Biochemist: The target is a SpoIIAA-like protein from Agitococcus, and the binder is an antibody Fv.
Target sequence: MTVTVDFEANQLLVLRGSGILTHEEFTQSKQAVAALLKQHGKLAIMIVIEEDFSQLQELADWHDTELDAFIQQHVTSLAILGSEKWSAAAQLFFLSGLVAFPIKYFPLAHEPLARAWLMP
Starting heavy and light chains: VH: EVQLVESGGGLVQPGGSLRLSCAASGFTISKSYMHWVRQAPGKGLEWVARIDPKDGDTRYADSVKGRFTISADTSKNTAYLQMNSLRAEDTAVYYCAKTFGRRGGFTLSVWGQGTLVTVSS VL: DIQMTQSPSSLSASVGDRVTITCRASQDSYDGIPIVVAWYQQKPGKAPKLLIYWNILLASGVPSRFSGSGSGTDFTLTISSLQPEDFATYYCQQVRGEPVTFGQGTKVEIK

Structure prediction before any mutation:
């Protein structure tokens, strides 16, 4: 499985992506995130782009949906961890829309800093 | 298959007008940005305008502001470029292009084959 | 406005050579978001074709000999082993800021 979605007891949702992310996996992950937000209310999100992550081709064709609007309204903050080669693209993808919550990019080695940033 | 087909180019005198069309198939234009990019003979690529067909928001290059109008008709899945007060320097091949979607910036993923506009007396 | 400056303007190389084309942005960000580039190939009489997007990703159907790299203001397109069909003009584009801007192009000629 190239994507995992884990709910942690401290109101944190952790997504980890590895290998090749397909459109189907992206859609399923988004549905899982929405279900957790419906169950738990607003959450902080941490997305980890693993070192072996190699492709996210279908994400460039992302279309806004009612599900996307729901997710955006239920996120308190978003931290993204990844290698330097993904930094600009990840920020472009998530920050190119107008969102109401803070987003920050961290090196993979800085997961403790990202977790501290997410939990005031 | 995603395709863009331009039409409406031709020969026109300075001060004249033309309307270009960009018929889209294989996707719904409201799900991306639509752009016009031109290329004068022997020259590089010059961005002209873009529209978000979902809400009608537009932007223009300074060289064409006030003279050109980009528009979209989502019911016909078609974008347009109305060109008024044409000048010799507007002579170019005009390409229609689309972005992947409405997020991830202005990467032009699919291009039409272009339509030639010649402004000459 | 974000200017994109390509280097070189033209080059000649032999089949099998490694070819490197660079693109420099006049600033490293737009509205707090880092500059991201796309690369296009254009053959004479044809429309441009997307090769690389988001700095590093290959467009569908593009051979693996093409690669992109770079960050900040400096971006590179590399052809690892030049083929006869790679004779073309190459353009970079910054994909974030408006107005949308392209580099002036790099013409690649095969010796």
């Amino acid at each position: 499985m190239t994507v995992t979605v884990d709910f942690e007891a401290n109101q944190l949702l952790v997504l980890r992506g590895s290998g090749i992310l397909t459109h189907e996996e992206f859609t399923q992950s988004k549905q899982a995130v929405a279900a957790l937000l419906k169950q738990h209310g607003k959450l902080a999100i941490m997305i980890v782009i693993e070192e072996d992550f190699s492709q996210l081709q279908e994400l460039a064709d992302w279309h806004d949906t009612e599900l996307d609007a729901f997710i955006q309204q239920h996120v308190t903050s978003l931290a993204i961890l990844g290698s330097e080669k993904w930094s600009a693209a990840a920020q472009l993808f998530f920050l190119s829309g107008l969102v109401a919550f803070p987003i920050k990019y961290f090196p993979l080695a800085h997961e403790p800093l990202a977790r501290a940033w997410l939990m005031p | 298959e995603v395709q863009l087909v331009e039409s409406g180019g031709g020969l026109v005198q300075p001060g004249g007008s033309l309307r270009l069309s960009c018929a889209a198939s294989g996707f719904t234009i409201s799900k991306s940005y639509m752009h016009w990019v031109r290329q004068a003979p022997g020259k590089g690529l010059e961005w002209v305008a873009r529209i978000d067909p979902k809400d009608g928001d537009t932007r223009y290059a300074d060289s064409v502001k006030g003279r050109f109008t980009i528009s979209a008709d989502t019911s016909k899945n078609t974008a347009y470029l109305q060109m008024n007060s044409l000048r010799a320097e507007d002579t170019a091949v005009y390409y229609c292009a689309k972005t992947f979607g409405r997020r991830g910036g202005f990467t032009l993923s699919v291009w039409g084959q272009g339509t030639l506009v010649t402004v000459s007396s | 406005d974000i200017q994109m400056t390509q280097s070189p303007s033209s080059l000649s190389a032999s089949v099998g050579d490694r070819v490197t084309i660079t693109c420099r942005a006049s600033q490293d960000s737009y509205d707090g978001i880092p500059i991201v580039v796309a690369w296009y190939q254009q053959k004479p009489g044809k429309a441009p074709k997307l090769l690389i997007y988001w700095n590093i990703l290959l467009a569908s159907g593009v051979p693996s000999r093409f690669s992109g790299s770079g960050s900040g203001t400096d971006f590179t397109l590399t052809i690892s082993s030049l083929q006869p069909e790679d004779f073309a003009t190459y353009y970079c584009q910054q994909v974030r800021g408006e107005p949308v801007t392209f580099g002036q192009g790099t013409k690649v000629e095969i010796k």
Residues are numbered straight along each chain, not by an antibody scheme. All structures and binding effects here are computed estimates, untested by experiment. The first candidate changes two neighbours in CDR-L1, L:I33K and L:P34L. After both replacements, how well does this binder bind?

Structural biologist: Probably far less well than before, so the parent stays as it is. In the parent, L:Ile33 lies against target Leu92 and Leu95, and L:Pro34 touches target Ala88 and Gln91. The model can't place the new side chains reliably. A likely problem is lysine's charge, which suits a leucine-lined patch poorly.

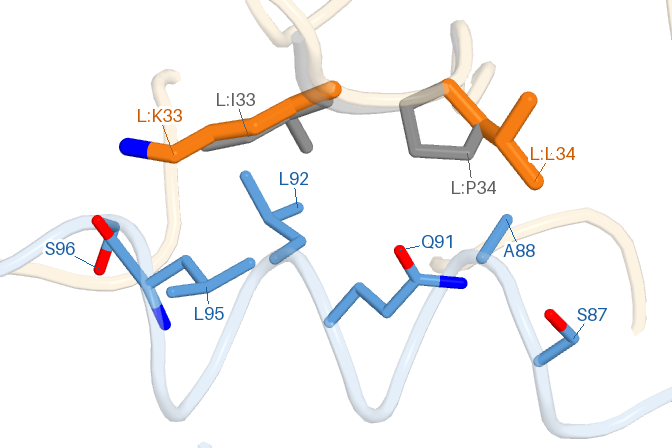
L:I33K and L:P34L near target Ala88, Gln91, Leu92 and Leu95, with the old side chains gray, the new ones orange and the target's residues blue. Throughout, dashed lines are the polar contacts of just the one model drawn; the text follows the consensus of the predictions, so the two can differ.

Biochemist: Next come L:V36I, in CDR-L1, and L:Y53L, in the framework beside CDR-L2. Do they render the binder less effective at binding the target?

Structural biologist: Yes, much less effective by prediction, and neither is kept. L:Val36 sits on target Ala88 and Leu92, while L:Tyr53 makes only slight contact with target Gln57. The candidate's own contacts are too uncertain to read. Isoleucine is larger than valine, so it may crowd that spot, but the pair isn't separated.

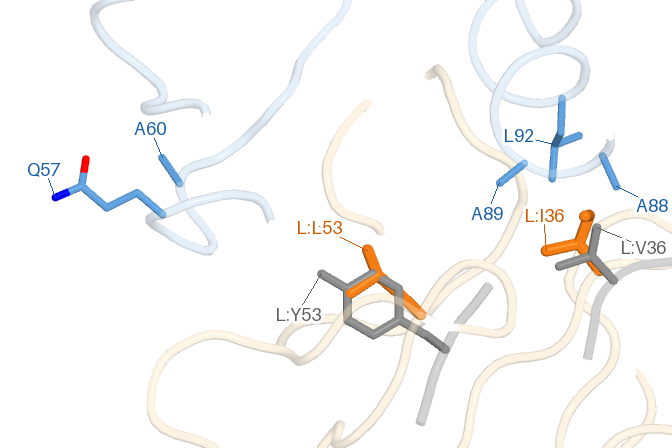
L:V36I and L:Y53L, drawn with target Gln57, Ala88 and Leu92.

Biochemist: Imagine a version that differs from the parent only by H:R103Y, in CDR-H3, and L:V36F, in CDR-L1. How would its affinity for the target compare?

Structural biologist: Much lower affinity than the parent, according to the predictions, so the parent is unchanged. H:Arg103 rests against target Trp62 and forms a salt bridge with target Asp64; L:Val36 has the contacts already described. The variant's pose is unreliable, but tyrosine has no positive charge to offer the aspartate, which may be part of the loss.

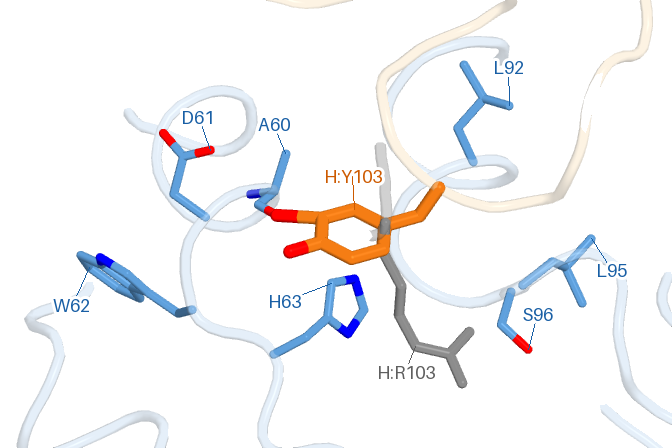
H:R103Y, drawn with target Trp62, His63 and Leu95.

Biochemist: Now L:I33H, in CDR-L1, with L:L57Y, in CDR-L2. How well does this candidate bind?

Structural biologist: Probably far less well than before; both are dropped. L:Leu57 lies on target Trp86, and L:Ile33 on target Leu92 and Leu95. No dependable contacts emerge for either newcomer. Tyrosine may be too bulky beside the tryptophan, though the result can't be pinned on one replacement.

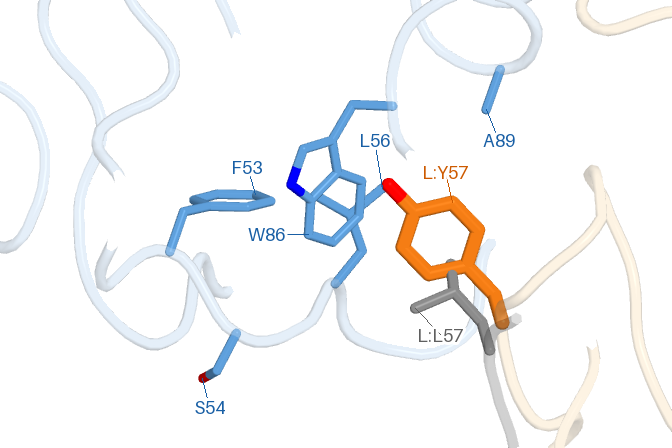
L:L57Y, drawn with target Leu56, Trp86 and Ala89.

Biochemist: The next pair is H:G104S, in CDR-H3, and L:V36L, in CDR-L1. Is the binder less effective with them?

Structural biologist: Yes, less effective, the predictions say, and the parent stands. The backbone of H:Gly104 hydrogen-bonds to target Ser96, and L:Val36 touches target Ala88 and Leu92. The modelled contacts of the candidate aren't trustworthy. Both new side chains are larger than the old ones, so crowding is a plausible cause.

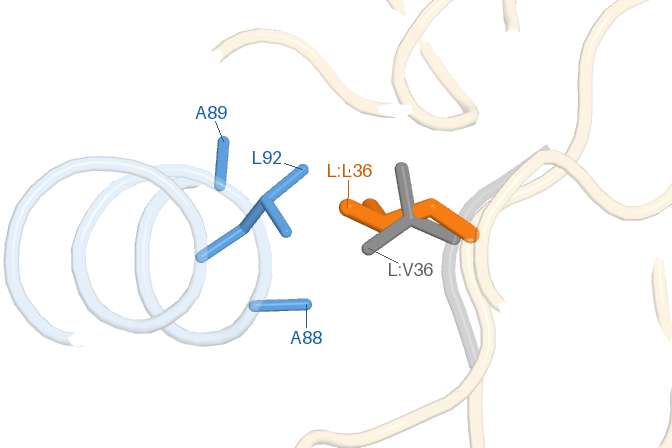
L:V36L, drawn with target Ala88, Ala89 and Leu92.

Biochemist: Suppose the only differences from the parent are H:K31S, in CDR-H1, and L:I56P, in CDR-L2. How does the affinity compare?

Structural biologist: Lower affinity than the parent, as predicted, so neither is carried forward. H:Lys31 lies against target His63, and L:Ile56 against target Lys85 and Trp86. How the new residues sit is unclear. Serine is much shorter than lysine and may cover the histidine poorly; proline's share is unknown.

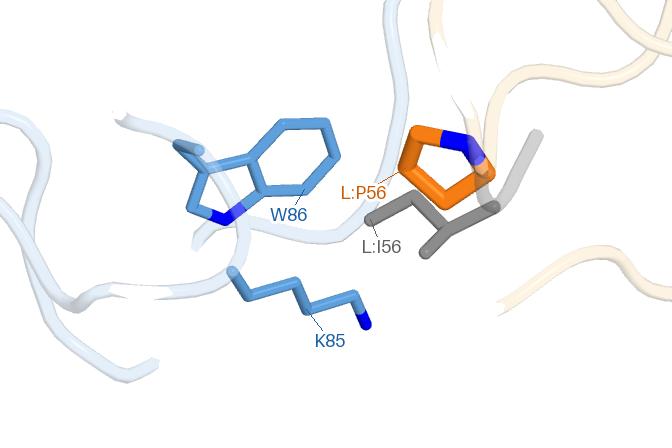
L:I56P, drawn with target Lys85 and Trp86.

Biochemist: Position 31 of CDR-H1 changes again, this time as H:K31Y, together with L:W54M in CDR-L2. How well does this one bind?

Structural biologist: Probably better than before, and both replacements enter the parent. H:Tyr31 keeps the contact with target His63. L:Trp54 touches target Leu56, Ala89 and Phe93; L:Met54 keeps the last two and gives up Leu56. An aromatic ring is a reasonable partner for the histidine, but the pair's gain can't be divided.

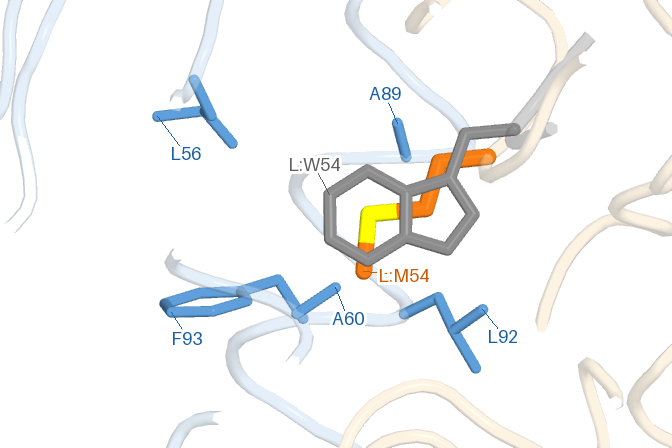
L:W54M, drawn with target Leu56, Ala89 and Phe93.

Biochemist: On that new parent, L:I33H in CDR-L1 is paired with L:I56P in CDR-L2. Both have been seen before with other partners. Do they make the binder less effective?

Structural biologist: No, far more effective by prediction, and both are carried forward. L:Ile33 touches target Leu95, whereas L:His33 hydrogen-bonds to target Ser96 and also contacts Gly97. L:Pro56 keeps Ile56's contacts with Lys85 and Trp86. Elsewhere, H:Arg102 gains a salt bridge with target Asp64. Histidine's polarity suits the serine, which may help, though proline's contribution isn't isolated.

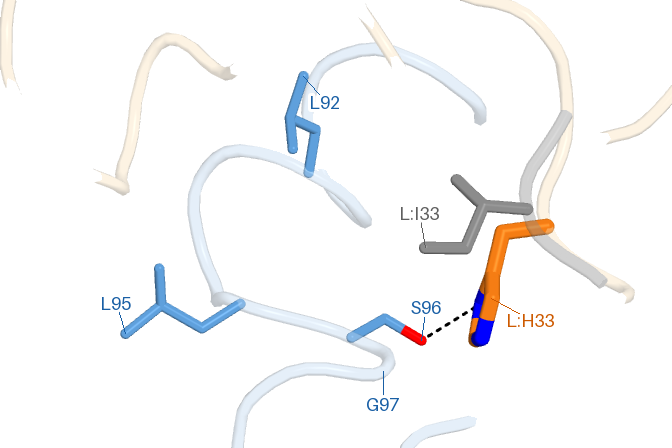
L:I33H, drawn with target Leu95, Ser96 and Gly97.

Biochemist: Take this parent and change only L:P34L, in CDR-L1, and L:R96I, in CDR-L3. What happens to affinity?

Structural biologist: It is predicted to fall far below the parent's, and the parent is kept. L:Leu34 holds target Ala88 but loses Gln91. L:Arg96 touches target Leu92 and hydrogen-bonds to the backbone of Ser96; L:Ile96 keeps only the Leu92 contact. Isoleucine's side chain can't hydrogen-bond, a probable part of the cost.

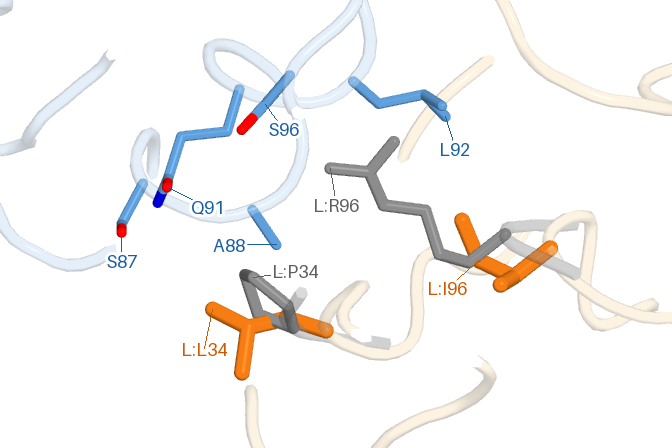
L:P34L and L:R96I, drawn with target Ala88, Gln91, Leu92 and Ser96.

Biochemist: Then H:G105A, in CDR-H3, and L:S60D, in CDR-L2. How well does the binder hold on?

Structural biologist: Probably less well than before, so both are left out. H:Ala105 adds contact with target Leu92. L:Ser60 hydrogen-bonds to target Glu58 through its own backbone; L:Asp60 instead uses its side chain to reach the backbone of Glu58, Leu59 and Ala60. Despite those bonds, aspartate brings a negative charge close to glutamate, which may count against it. The H:Arg102 salt bridge with Asp64 also disappears.

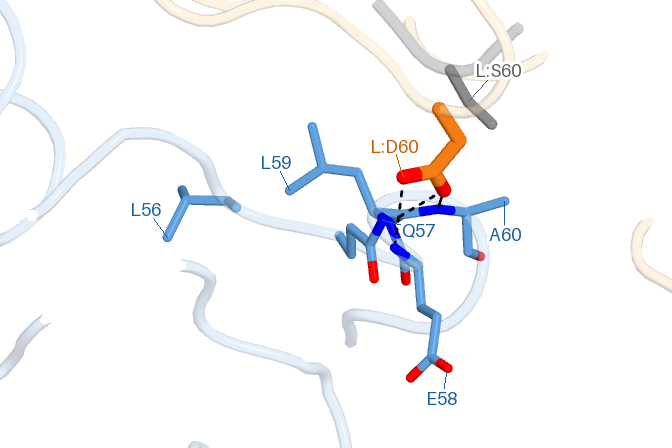
L:S60D, drawn with target Glu58, Leu59 and Ala60.

Biochemist: The next candidate has H:R103F in CDR-H3 and L:R96H in CDR-L3. Less effective?

Structural biologist: Yes, much less effective, the model predicts, and the parent remains. H:Arg103 now touches target Phe26, Phe93 and Leu95, with salt bridges to Asp64 and Asp68. L:Arg96 has the Leu92 and Ser96 contacts noted earlier. The replacements can't be placed with confidence, but phenylalanine surely lacks the charge to pair with those aspartates.

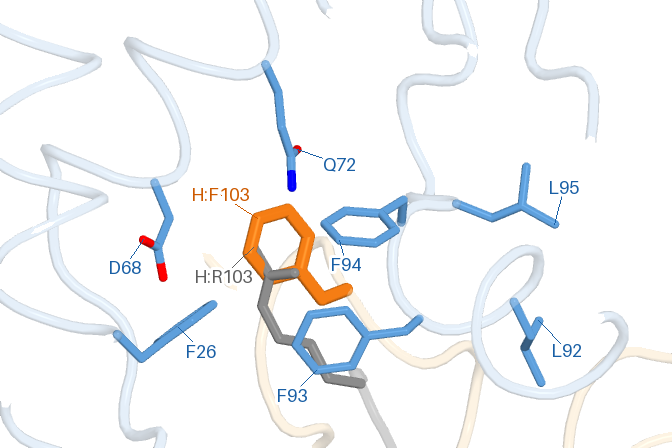
H:R103F, drawn with target Phe26, Asp68, Phe93 and Leu95.

Biochemist: Say the parent changes only by H:Y31F, in CDR-H1, and L:L58M, in CDR-L2. How does its affinity compare?

Structural biologist: Higher affinity than the parent, by prediction, and both replacements are adopted. H:Phe31 still lies on target His63, and the backbone of L:Met58 keeps its hydrogen bond to target Gln55. These local contacts don't explain the gain. Elsewhere, H:Phe100 gains a backbone-to-backbone hydrogen bond with target Trp62, and H:Ser109 gains one to the backbone of Ala60.

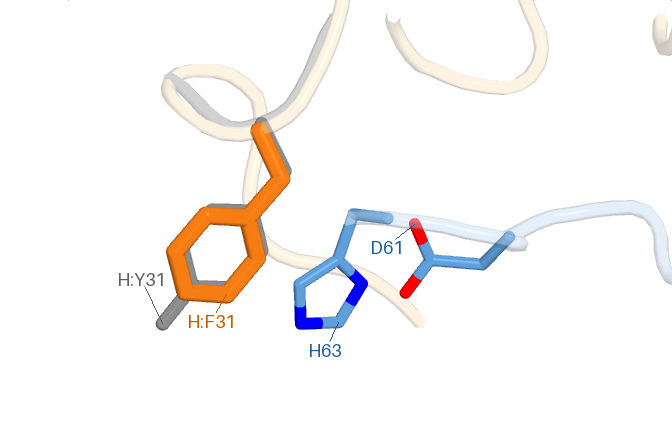
H:Y31F, drawn with target Asp61 and His63.

Biochemist: With those in place, consider L:S60L, in CDR-L2, and L:R96F, in CDR-L3. How well does it bind?

Structural biologist: Probably far less well than before; neither is kept. L:Ser60 hydrogen-bonds to target Glu58 through both backbone and side chain, while L:Leu60 merely rests against it. L:Phe96 keeps Leu92 but loses the bond to Ser96's backbone. Both new side chains are nonpolar and can't replace the lost side-chain hydrogen bonds, a likely reason for the drop.

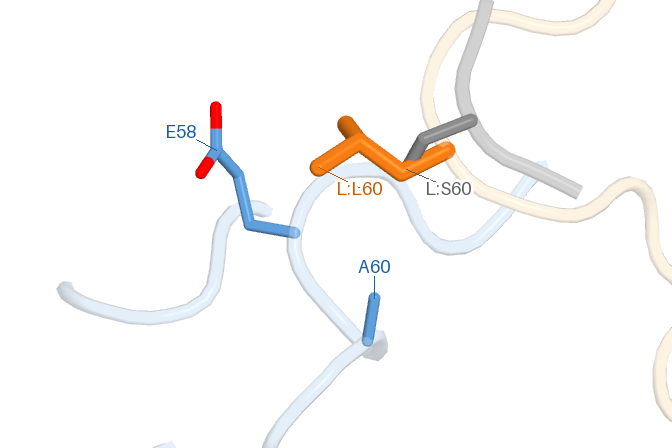
L:S60L, drawn with target Glu58 and Ala60.

Biochemist: What about H:G101M, in CDR-H3, with L:S60F, in CDR-L2? Do they weaken the binder?

Structural biologist: Yes, it is predicted to be much less effective, and the parent stays. H:Met101 gains contact with target Asp64, and L:Phe60 covers target Gln57 and Glu58 but loses serine's hydrogen bonds. More surface contact apparently doesn't compensate. A greasy ring is a poor substitute for a polar group beside glutamate, although methionine may share the blame.

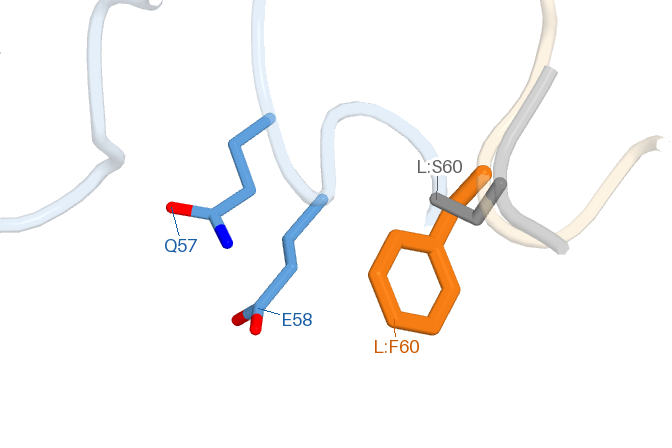
L:S60F, drawn with target Gln57 and Glu58.

Biochemist: Now only H:K98P, in CDR-H3, and L:P34Y, in CDR-L1, separate the candidate from the parent. Is affinity higher or lower?

Structural biologist: Far lower, in the predictions, so both are rejected. H:Lys98 hydrogen-bonds to the backbone of target Ala60; H:Pro98 makes no lasting contact. L:Pro34 touches target Ala88 and Gln91, but L:Tyr34 keeps only a faint contact with Ala88. Proline's side chain can't supply the lost hydrogen bond, which probably contributes.

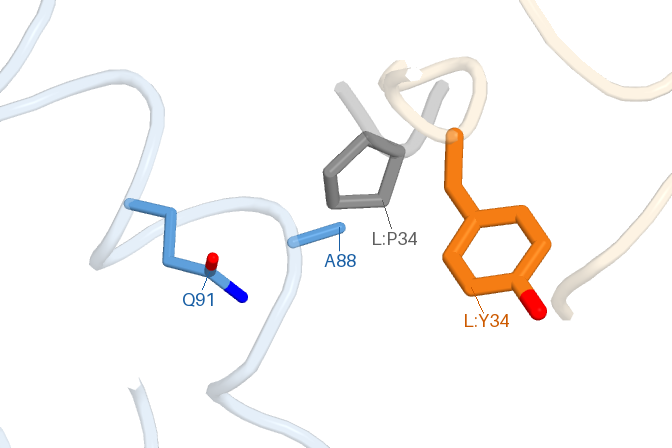
L:P34Y, drawn with target Ala88 and Gln91.

Biochemist: Another candidate returns CDR-H1 to tyrosine with H:F31Y and adds L:V95F in CDR-L3. How well does it bind?

Structural biologist: Probably less well than before, and the parent is retained. H:Tyr31 still meets target His63, and L:Phe95 gains contact with target Leu92. The direct contacts therefore don't explain the decline. Hydrogen bonds elsewhere are lost, including those from H:Lys98 to Ala60 and H:Arg102 to target Gln72.

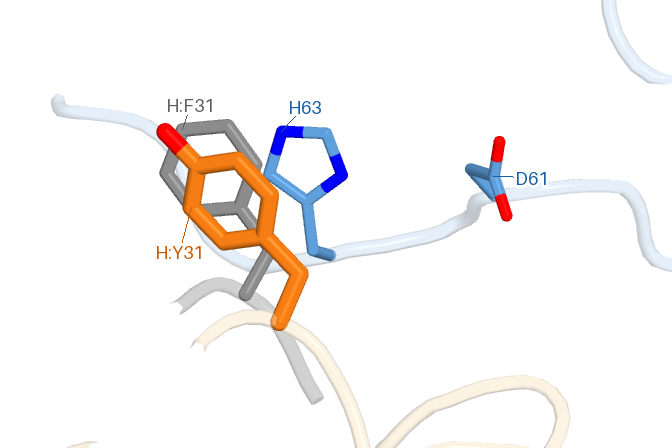
H:F31Y, drawn with target Asp61 and His63.

Biochemist: Which design ends up best, and what does this target want from a binder?

Structural biologist: The best is the parent carrying H:K31F, L:I33H, L:W54M, L:I56P and L:L58M, predicted to bind far better than the start.
Final heavy and light chains: VH: EVQLVESGGGLVQPGGSLRLSCAASGFTISFSYMHWVRQAPGKGLEWVARIDPKDGDTRYADSVKGRFTISADTSKNTAYLQMNSLRAEDTAVYYCAKTFGRRGGFTLSVWGQGTLVTVSS VL: DIQMTQSPSSLSASVGDRVTITCRASQDSYDGHPIVVAWYQQKPGKAPKLLIYMNPLMASGVPSRFSGSGSGTDFTLTISSLQPEDFATYYCQQVRGEPVTFGQGTKVEIK

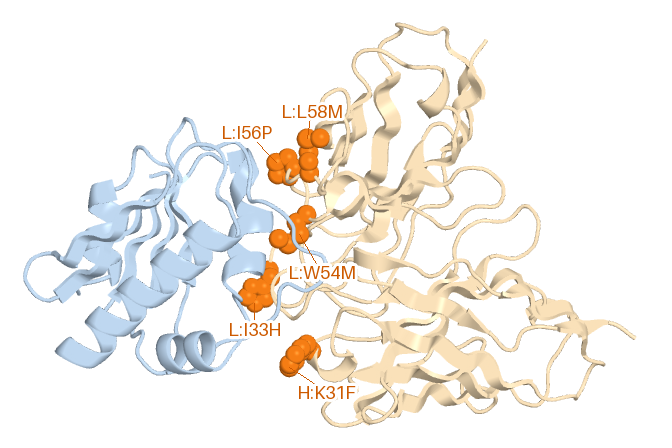
The whole final complex, with the target pale blue, the binder pale orange and the side chains that differ from the start shown as orange spheres.

Structural biologist: The predictions favor positive charge in CDR-H3: H:Arg102 pairs with target Asp64 and H:Arg103 with Asp68. Tyrosine and phenylalanine at 103 both appear in much weaker candidates. H:Lys98 is worth keeping for its bond to Ala60's backbone. At H:31, an aromatic side chain suits His63, with phenylalanine perhaps ahead of tyrosine.

On the light chain, keep the compact L:Pro34 and L:Val36 against Ala88; every larger replacement tried there sits in a losing pair. L:His33 offers polarity to Ser96, L:Met54 covers Leu92 and Phe93, and L:Pro56 lies on Trp86. L:Ser60 should stay small and polar beside Glu58, and L:Arg96 should keep both its Leu92 contact and its hydrogen bond. Avoid acidic or greasy side chains at L:60, and uncharged ones at H:103. Because every candidate changes two positions at once, these remain leanings rather than proven rules for single residues.